Fitting a nanobody to a DUF2442 protein

The surface this nanobody covers is a patchwork of strand, helix and loop, where acidic side chains lie beside hydrophobic ones. It belongs to a DUF2442 domain-containing protein from Pseudomonadota. The structures and effects described here are a model's predictions, plausible but unverified by experiment.

Target sequence: MEGTEFMKTPQFTLTSVTPTLRASLLLAFADCEKFEVNLVDVITKLRSLKPLKEQALFMKARMGEFNDTVVWDDEGALELAADNLRAMGIEQAGGISHEFIIRWMYENELNLETAAIALGMSRRMVAYYRSGAKAVPRTVALACLGWRAVKLGRIDDQFALAA

Starting nanobody: QVQLQESGGGLVQAGGSLRLSCAASGSIFNIFSMGWYRQAPGKQRELVAAIRSSGYTVYANSVKGRFTISRDNAANTVYLQMNSLKPEDTAVYYCNVILRDEGGLLIAYWGQGTQVTVSS

Predicted complex (target, then binder):
């Protein structure tokens, strides 16, 4: 039924999008979390997003057809993924997002099994962090960074944890 | 850039089945969506099915219950199982992969297309 199709990933399904006059988006998600995401830096730095400097265009922000994007134009040339926007909101609020885990795993050539071994936790917990289903604890982020430092030989691996 | 390799099209009788596949390679880190569109002669290209990075699957109403999309994440390959085919399913089927750039901007890539022809 509708609920079954609805939400395998409520954390990346938008329920509302409200643009602000400060070039930010107020986002609500199906997991009941809300974020304000400031887009000034990305609009300034990325040529493809430069049209969004125009306030009139920015204020046309709306949810995409499948509730997993924000779109500004009818042609779809200005469309951002909701999961990236959520990561930006988390990080701008001082948190650690699923994108940190995704990037850490990619850069270190880790899959769910090997990342779980590296961090000393279950594959299910790594999957929750990577998918954004659970907030990434500071301890997990430090473990990722510490594992990397040991792997690169920048600190001694006293307990052979990165082997 | 992204390279797409499609296979699986052809001629089949009504009620039959086909399985399309599309493998993505190249600069494919962090794929947002993989799926299929189709275009019949004289008609606009329409979405058939897609898997979004969220795991959410989307189907056109005309194919629900008959077509199943699936993805092999290790191979970055998407499959479309087409059952109970009808003559109106005749079209060129295009693989579609959507990547995100460094800001999350969505960029679509398209395959060359494969012909599916369903005869009476």
């Amino acid at each position: 039924m509708e609920g079954t199709e609805f939400m395998k990933t409520p954390q990346f399904t938008l329920t509302s999008v409200t643009p602000t006059l400060r070039a930010s988006l107020l986002l609500a998600f199906a997991d009941c979390e809300k974020f304000e995401v400031n887009l000034v830096d990305v609009i300034t730095k990325l040529r493809s997003l430069k049209p969004l400097k125009e306030q009139a265009l920015f204020m046309k922000a709306r949810m995409g057809e499948f509730n997993d994007t924000v779109v500004w134009d009818d042609e779809g040339a200005l469309e951002l993924a909701a999961d990236n926007l959520r990561a930006m909101g988390i990080e701008q609020a001082g948190g650690i997002s699923h994108e940190f885990i995704i990037r850490w795993m990619y850069e270190n050539e880790l899959n769910l099994e090997t990342a779980a071994i590296a961090l000393g936790m279950s594959r299910r917990m790594v999957a929750y962090y990577r998918s954004g289903a659970k907030a990434v604890p500071r301890t997990v982020a430090l473990a990722c960074l510490g594992w990397r430092a040991v792997k690169l030989g920048r600190i001694d691996d006293q307990f052979a944890l990165a082997a | 850039q992204v390279q797409l390799q499609e296979s699986g099209g052809g001629l089949v009788q009504a009620g039959g089945s086909l399985r399309l596949s599309c493998a993505a390679s190249g600069s494919i880190f962090n794929i947002f969506s993989m799926g299929w569109y189709r275009q019949a002669p004289g008609k606009q290209r329409e979405l058939v099915a897609a898997i979004r990075s969220s795991g959410y699957t989307v189907y056109a109403n005309s194919v629900k219950g008959r077509f199943t999309i699936s993805r092999d994440n290790a191979a970055n390959t998407v499959y479309l199982q087409m059952n109970s085919l009808k003559p109106e399913d005749t079209a060129v089927y295009y693989c579609n992969v959507i990547l995100r750039d460094e800001g999350g901007l969505l960029i679509a890539y398209w395959g060359q297309g494969t012909q599916v022809t369903v005869s009476s």

Each candidate edits the best design so far. All edited residues belong to the binder and sit in its binding loops, CDR1, CDR2 and CDR3.

Problem: F32 in CDR1 rests on target T69 and A81. L106 in CDR3 lies against target T69 and E79, pairing backbones with the latter. What do F32E and L106N do?

Solution: They are predicted to destabilize the complex severely, and the binder cannot be placed reliably. Two polar side chains probably cover this strand surface poorly.

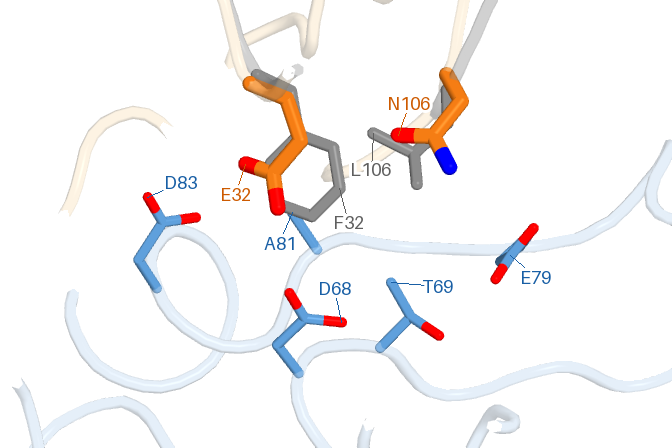
F32E and L106N near target T69, E79 and A81, with old side chains gray, new ones orange and target residues blue. These views use one predicted model apiece and draw its polar contacts as dashes; a bond that most other predictions lack is treated as absent in the text.

Problem: F32L puts a smaller hydrophobic group over target T69 and A81, while S53D replaces a CDR2 serine that hydrogen-bonds to target D83. How does this candidate fare?

Solution: Predicted binding is greatly reduced, with no dependable arrangement. The new aspartate may repel target D83, and leucine may not match the ring's coverage.

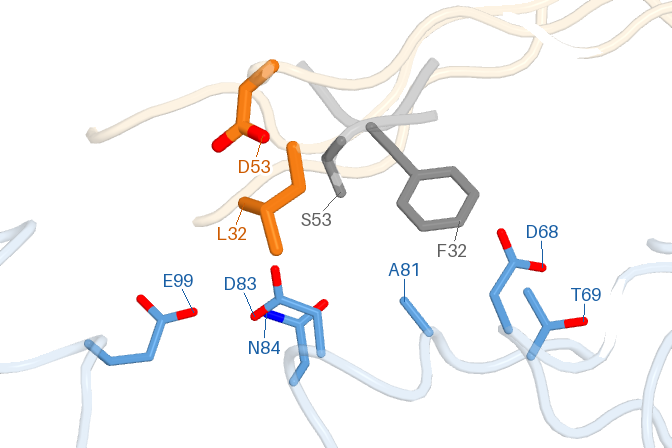
F32L and S53D with target T69, A81 and D83.

Problem: F29 in CDR1 leans on target I102 and Y106. What if F29Y accompanies F32L, over target T69 and A81?

Solution: The modelled interaction gets much weaker and its geometry uncertain. F32L is a suspect again, though it is never tested alone.

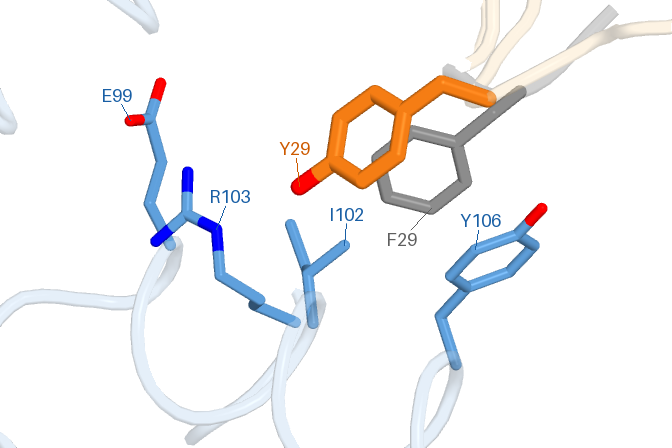
F29Y beside target I102, R103 and Y106.

Problem: In CDR3, G104 and L106 form backbone hydrogen bonds with target A81 and E79, respectively. What follows from G104D and L106M?

Solution: The pair is computed to be highly unfavorable, leaving no trustworthy contacts to inspect. A charge near target L46 and L80 could be costly, as could exchanging branched leucine for flexible methionine.

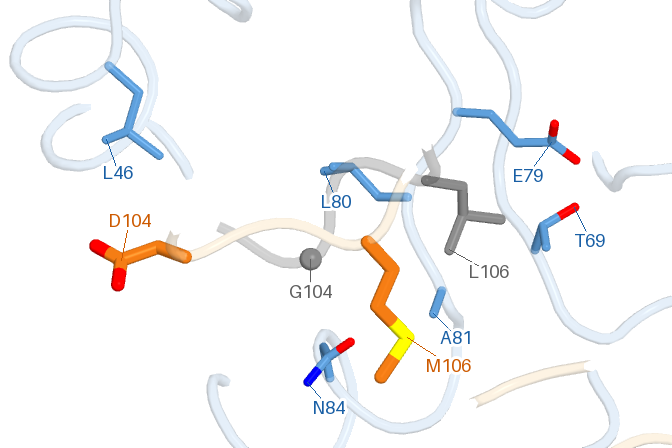
G104D and L106M among target L46, E79, L80 and A81.

Problem: R100 in CDR3 makes a salt bridge with target D83 and a hydrogen bond to target N84. What happens with R100G plus F32Y, which adds a hydroxyl to the ring on target T69 and A81?

Solution: This is predicted to impair binding badly, and no clear placement emerges. Glycine cannot make arginine's side-chain bonds, a likely cost, although the hydroxyl may also interfere.

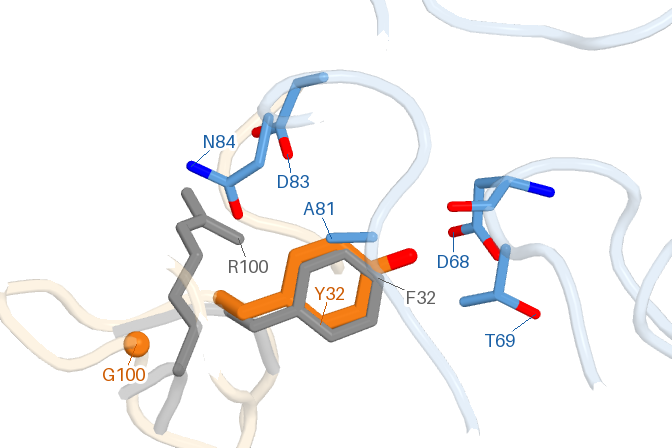
F32Y and R100G near target T69, A81, D83 and N84.

Problem: Y56 in CDR2 grazes target E5, F6 and F66, and G104 bonds to the backbone of target A81. What comes of Y56F and G104S?

Solution: Predicted binding falls sharply, and the binder's position becomes doubtful. The contacts do not explain so large an effect from such small edits.

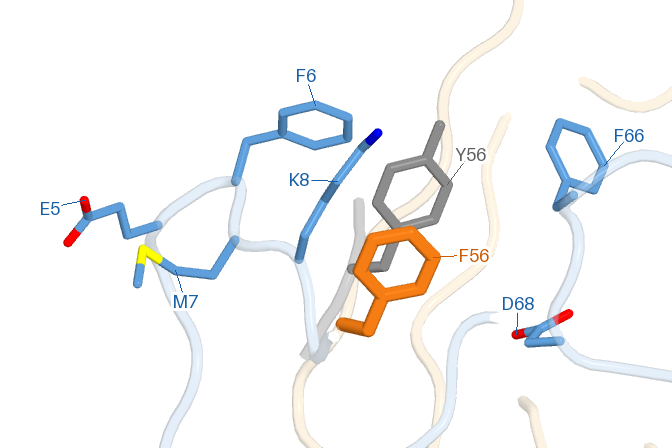
Y56F with target E5, F6, F66 and D68.

Problem: F29D swaps the ring on target I102 and Y106 for an acid. V58I enlarges a CDR2 side chain touching target F66. What is their effect?

Solution: Predicted binding is improved, and both edits enter the best design so far. Binder I58 still meets target F66, while binder D29 has no lasting partner and binder S54 loosens from target T9. Isoleucine may fit the target ring better, or removing the CDR1 ring may let the binder settle differently.

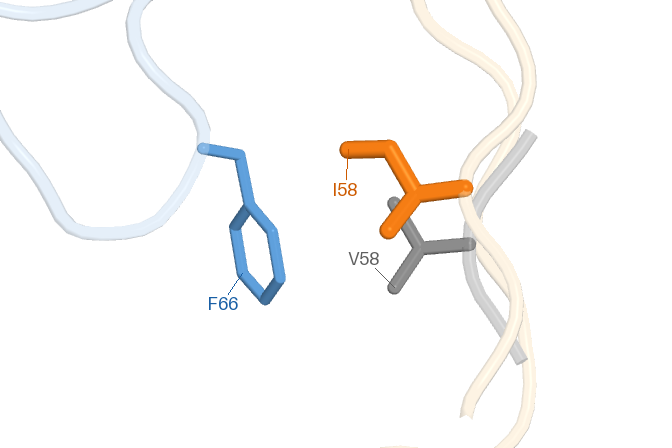
V58I beside target F66.

Problem: S54 in CDR2 now only brushes target T9, and D101 in CDR3 hydrogen-bonds to target S48. How do S54D and D101G compare?

Solution: Predicted binding is essentially unchanged, so neither is kept. Binder D54 packs against and hydrogen-bonds to target T9, but the bond to target S48 goes. Binder R100 also loses its bond to target N84, and binder L105 its contact with target L49. Gains and losses plausibly cancel.

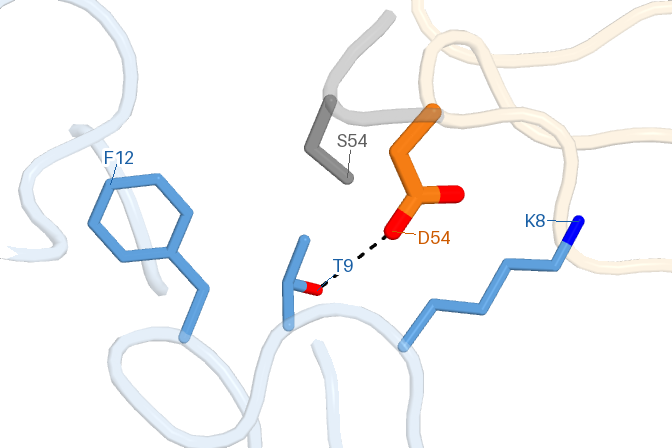
S54D near target K8, T9 and F12.

Problem: Y56 lightly touches target F6, K8, T9 and D68. What if Y56F comes with D101T, replacing the partner of target S48?

Solution: The modelled interaction stays about as strong, and the candidate is set aside. Neither new residue holds a steady contact, suggesting that the tyrosine hydroxyl and the aspartate's hydrogen bond matter little.

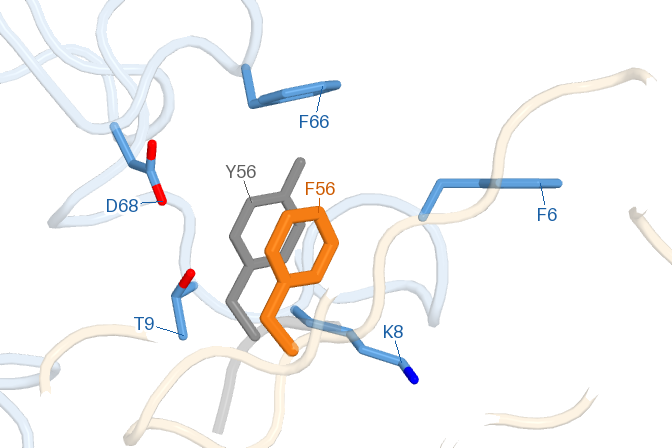
Y56F with target F6, K8, T9 and D68.

Problem: R52 in CDR2 forms a salt bridge with target D68, which Y56 only skims. What results from R52H and Y56R?

Solution: The edits are predicted to destabilize the complex greatly, with no reliable docking. Histidine is shorter and mostly neutral, so it probably cannot sustain the bridge.

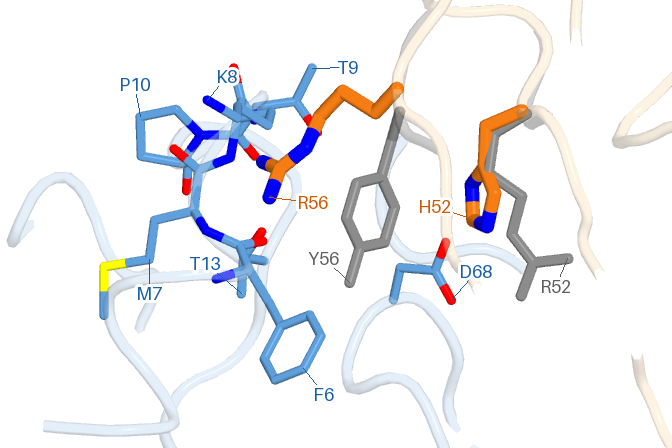
R52H and Y56R around target K8, T9 and D68.

Problem: R100 holds target D83 and N84, while L105 in CDR3 nestles against target L49 and L78. What about R100Y with L105M?

Solution: A much weaker interaction is modelled, without a settled geometry. Tyrosine lacks the charge for a salt bridge, and methionine may fit the target leucines less well.

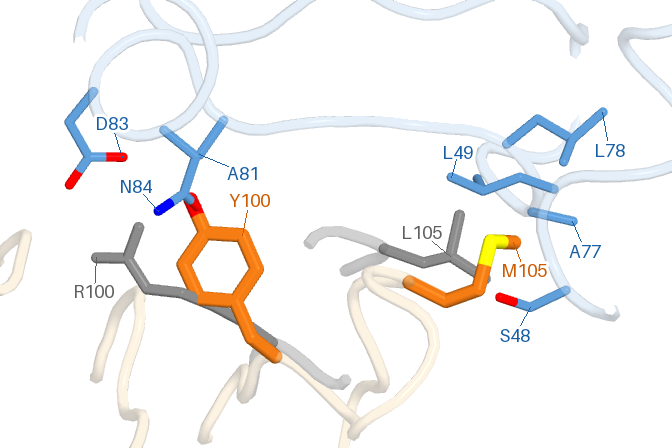
R100Y and L105M with target L49, L78, D83 and N84.

Problem: D29 has no steady partner, whereas L106 lies on target E79 and A81 and pairs backbones with the former. What do D29L and L106G bring?

Solution: They are computed to be strongly unfavorable. The binder shifts, with its L29 on target R103 and Y106 and its G106 backbone bonded to target N84. Glycine may loosen the strand pairing while the new leucine favors another position.

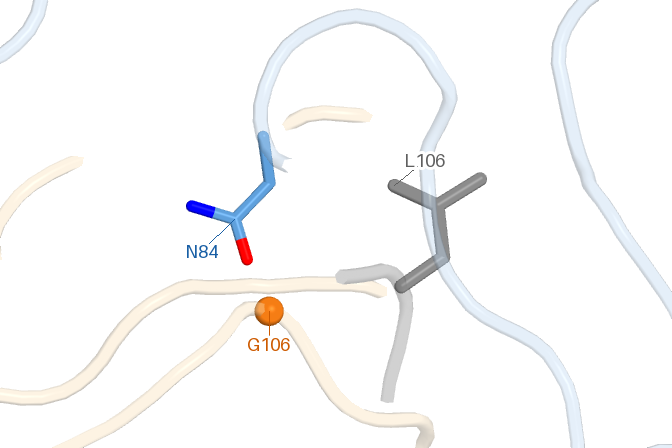
L106G beside target N84.

Problem: R52 and R100 bridge to target D68 and D83, respectively. How does the complex respond to R52Y and R100Y?

Solution: Predicted binding is far lower, and no convincing placement remains. Neutral rings probably cannot replace two positive charges facing acids.

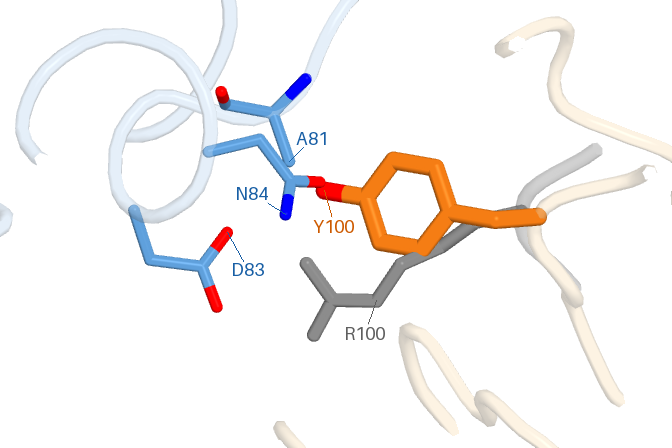
R100Y near target A81, D83 and N84.

Problem: F32 covers target T69 and A81, and L106 covers target E79 and A81. Where do F32V and L106D lead?

Solution: They are predicted to impair binding severely, leaving the arrangement unresolved. Valine likely covers too little, and aspartate would bring negative charge close to target E79.

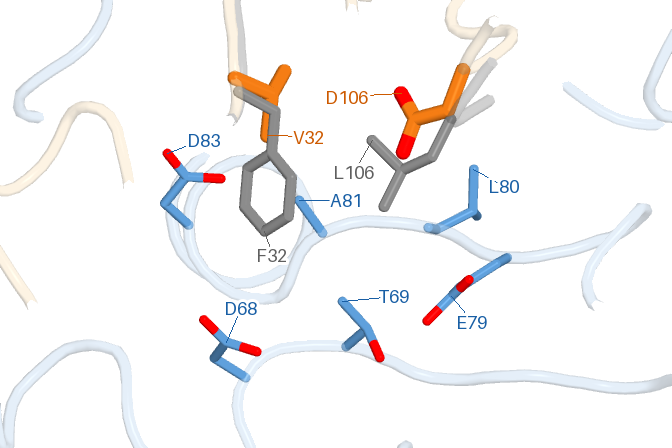
F32V and L106D with target T69, E79 and A81.

Problem: D29I makes a partnerless position hydrophobic, and L106W enlarges the residue paired with target E79. What is the result?

Solution: The modelled interaction gets far weaker. The binder sits differently, its I29 touching target Y106 and its W106 lying on target D83 and N84. Tryptophan may be too bulky for the original site, and a hydrophobic residue 29 may again encourage the shift.

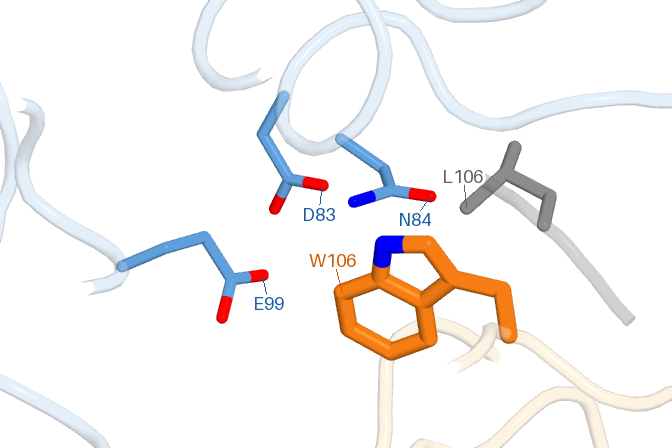
L106W near target D83, N84 and E99.

Problem: Y56 makes glancing contact with target F6, K8, T9 and D68, and A108 in CDR3 has no regular partner. What do Y56R and A108P change?

Solution: They are predicted to stabilize the complex, and both are carried forward. Binder R56 joins binder R52 in bridging to target D68 and hydrogen-bonds to the backbone of target F66. The proline makes no steady contact but could stiffen CDR3. The earlier loss with Y56R therefore probably reflects its companion, R52H.

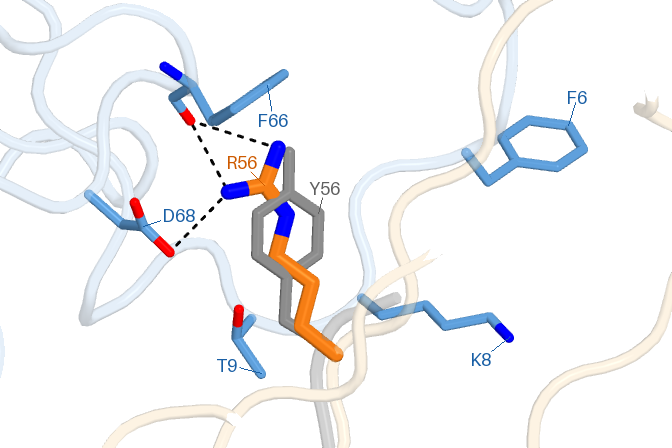
Y56R with target F66 and D68.

Problem: Y59 in CDR2 has no consistent contact, while R100 engages target D83 and N84. How do Y59L and R100Q perform?

Solution: This candidate is computed to be very unfavorable and cannot be docked with confidence. Glutamine can hydrogen-bond but is uncharged, which again points to the salt bridge, although Y59L may contribute.

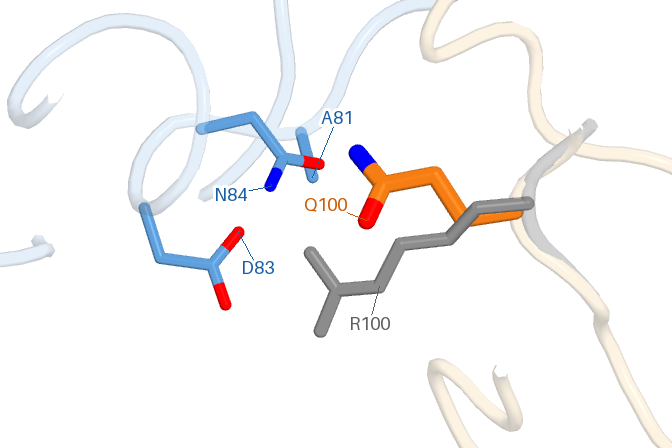
R100Q beside target A81, D83 and N84.

Problem: T57 in CDR2 brushes target E5, and G104 now only grazes target E79, L80, A81 and N84. What happens with T57E and G104L?

Solution: The modelled interaction gets stronger, and both edits stay. Binder L104 packs against target V42, L46 and N84, while binder E57 still hardly reaches target E5 and binder D101 loses its bond to target S48. Leucine probably helps by covering a hydrophobic patch unsuited to aspartate or serine, though the two edits are not separated.

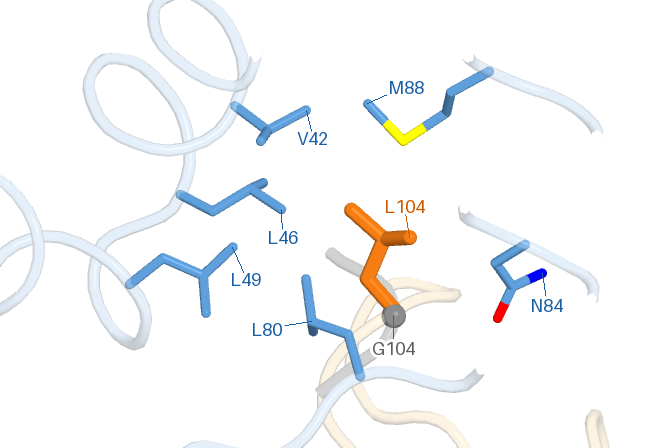
G104L among target V42, L46, L80 and N84.

The best design overall carries F29D, Y56R, T57E, V58I, G104L and A108P, and its predicted binding is greatly improved over the start.

Final nanobody: QVQLQESGGGLVQAGGSLRLSCAASGSIDNIFSMGWYRQAPGKQRELVAAIRSSGREIYANSVKGRFTISRDNAANTVYLQMNSLKPEDTAVYYCNVILRDEGLLLIPYWGQGTQVTVSS

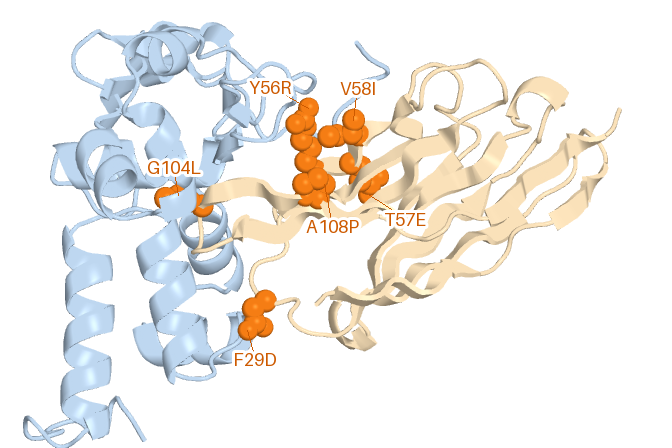
The final complex, with the target pale blue, the binder pale orange and side chains that differ from the start as orange spheres.

The predictions favor a binder that meets this target's acids with arginines: R52 and R56 at target D68, and R100 at target D83 and N84. They also favor fitted hydrophobic side chains. Binder F32 covers target T69 and A81, while binder I58 and framework L47 share target F66. In CDR3, L104 reaches target V42 and L46, L105 meets target L49 and L78, and L106 lies along the strand, pairing backbones with target E79.

Binder positions 54 and 101 appear tolerant, and position 29 needs no hydrophobic contact. Since the edits come in pairs, individual blame remains an inference, but the predictions argue against replacing binder R52, R100, F32 or L106, and against placing acids next to target D83 or E79.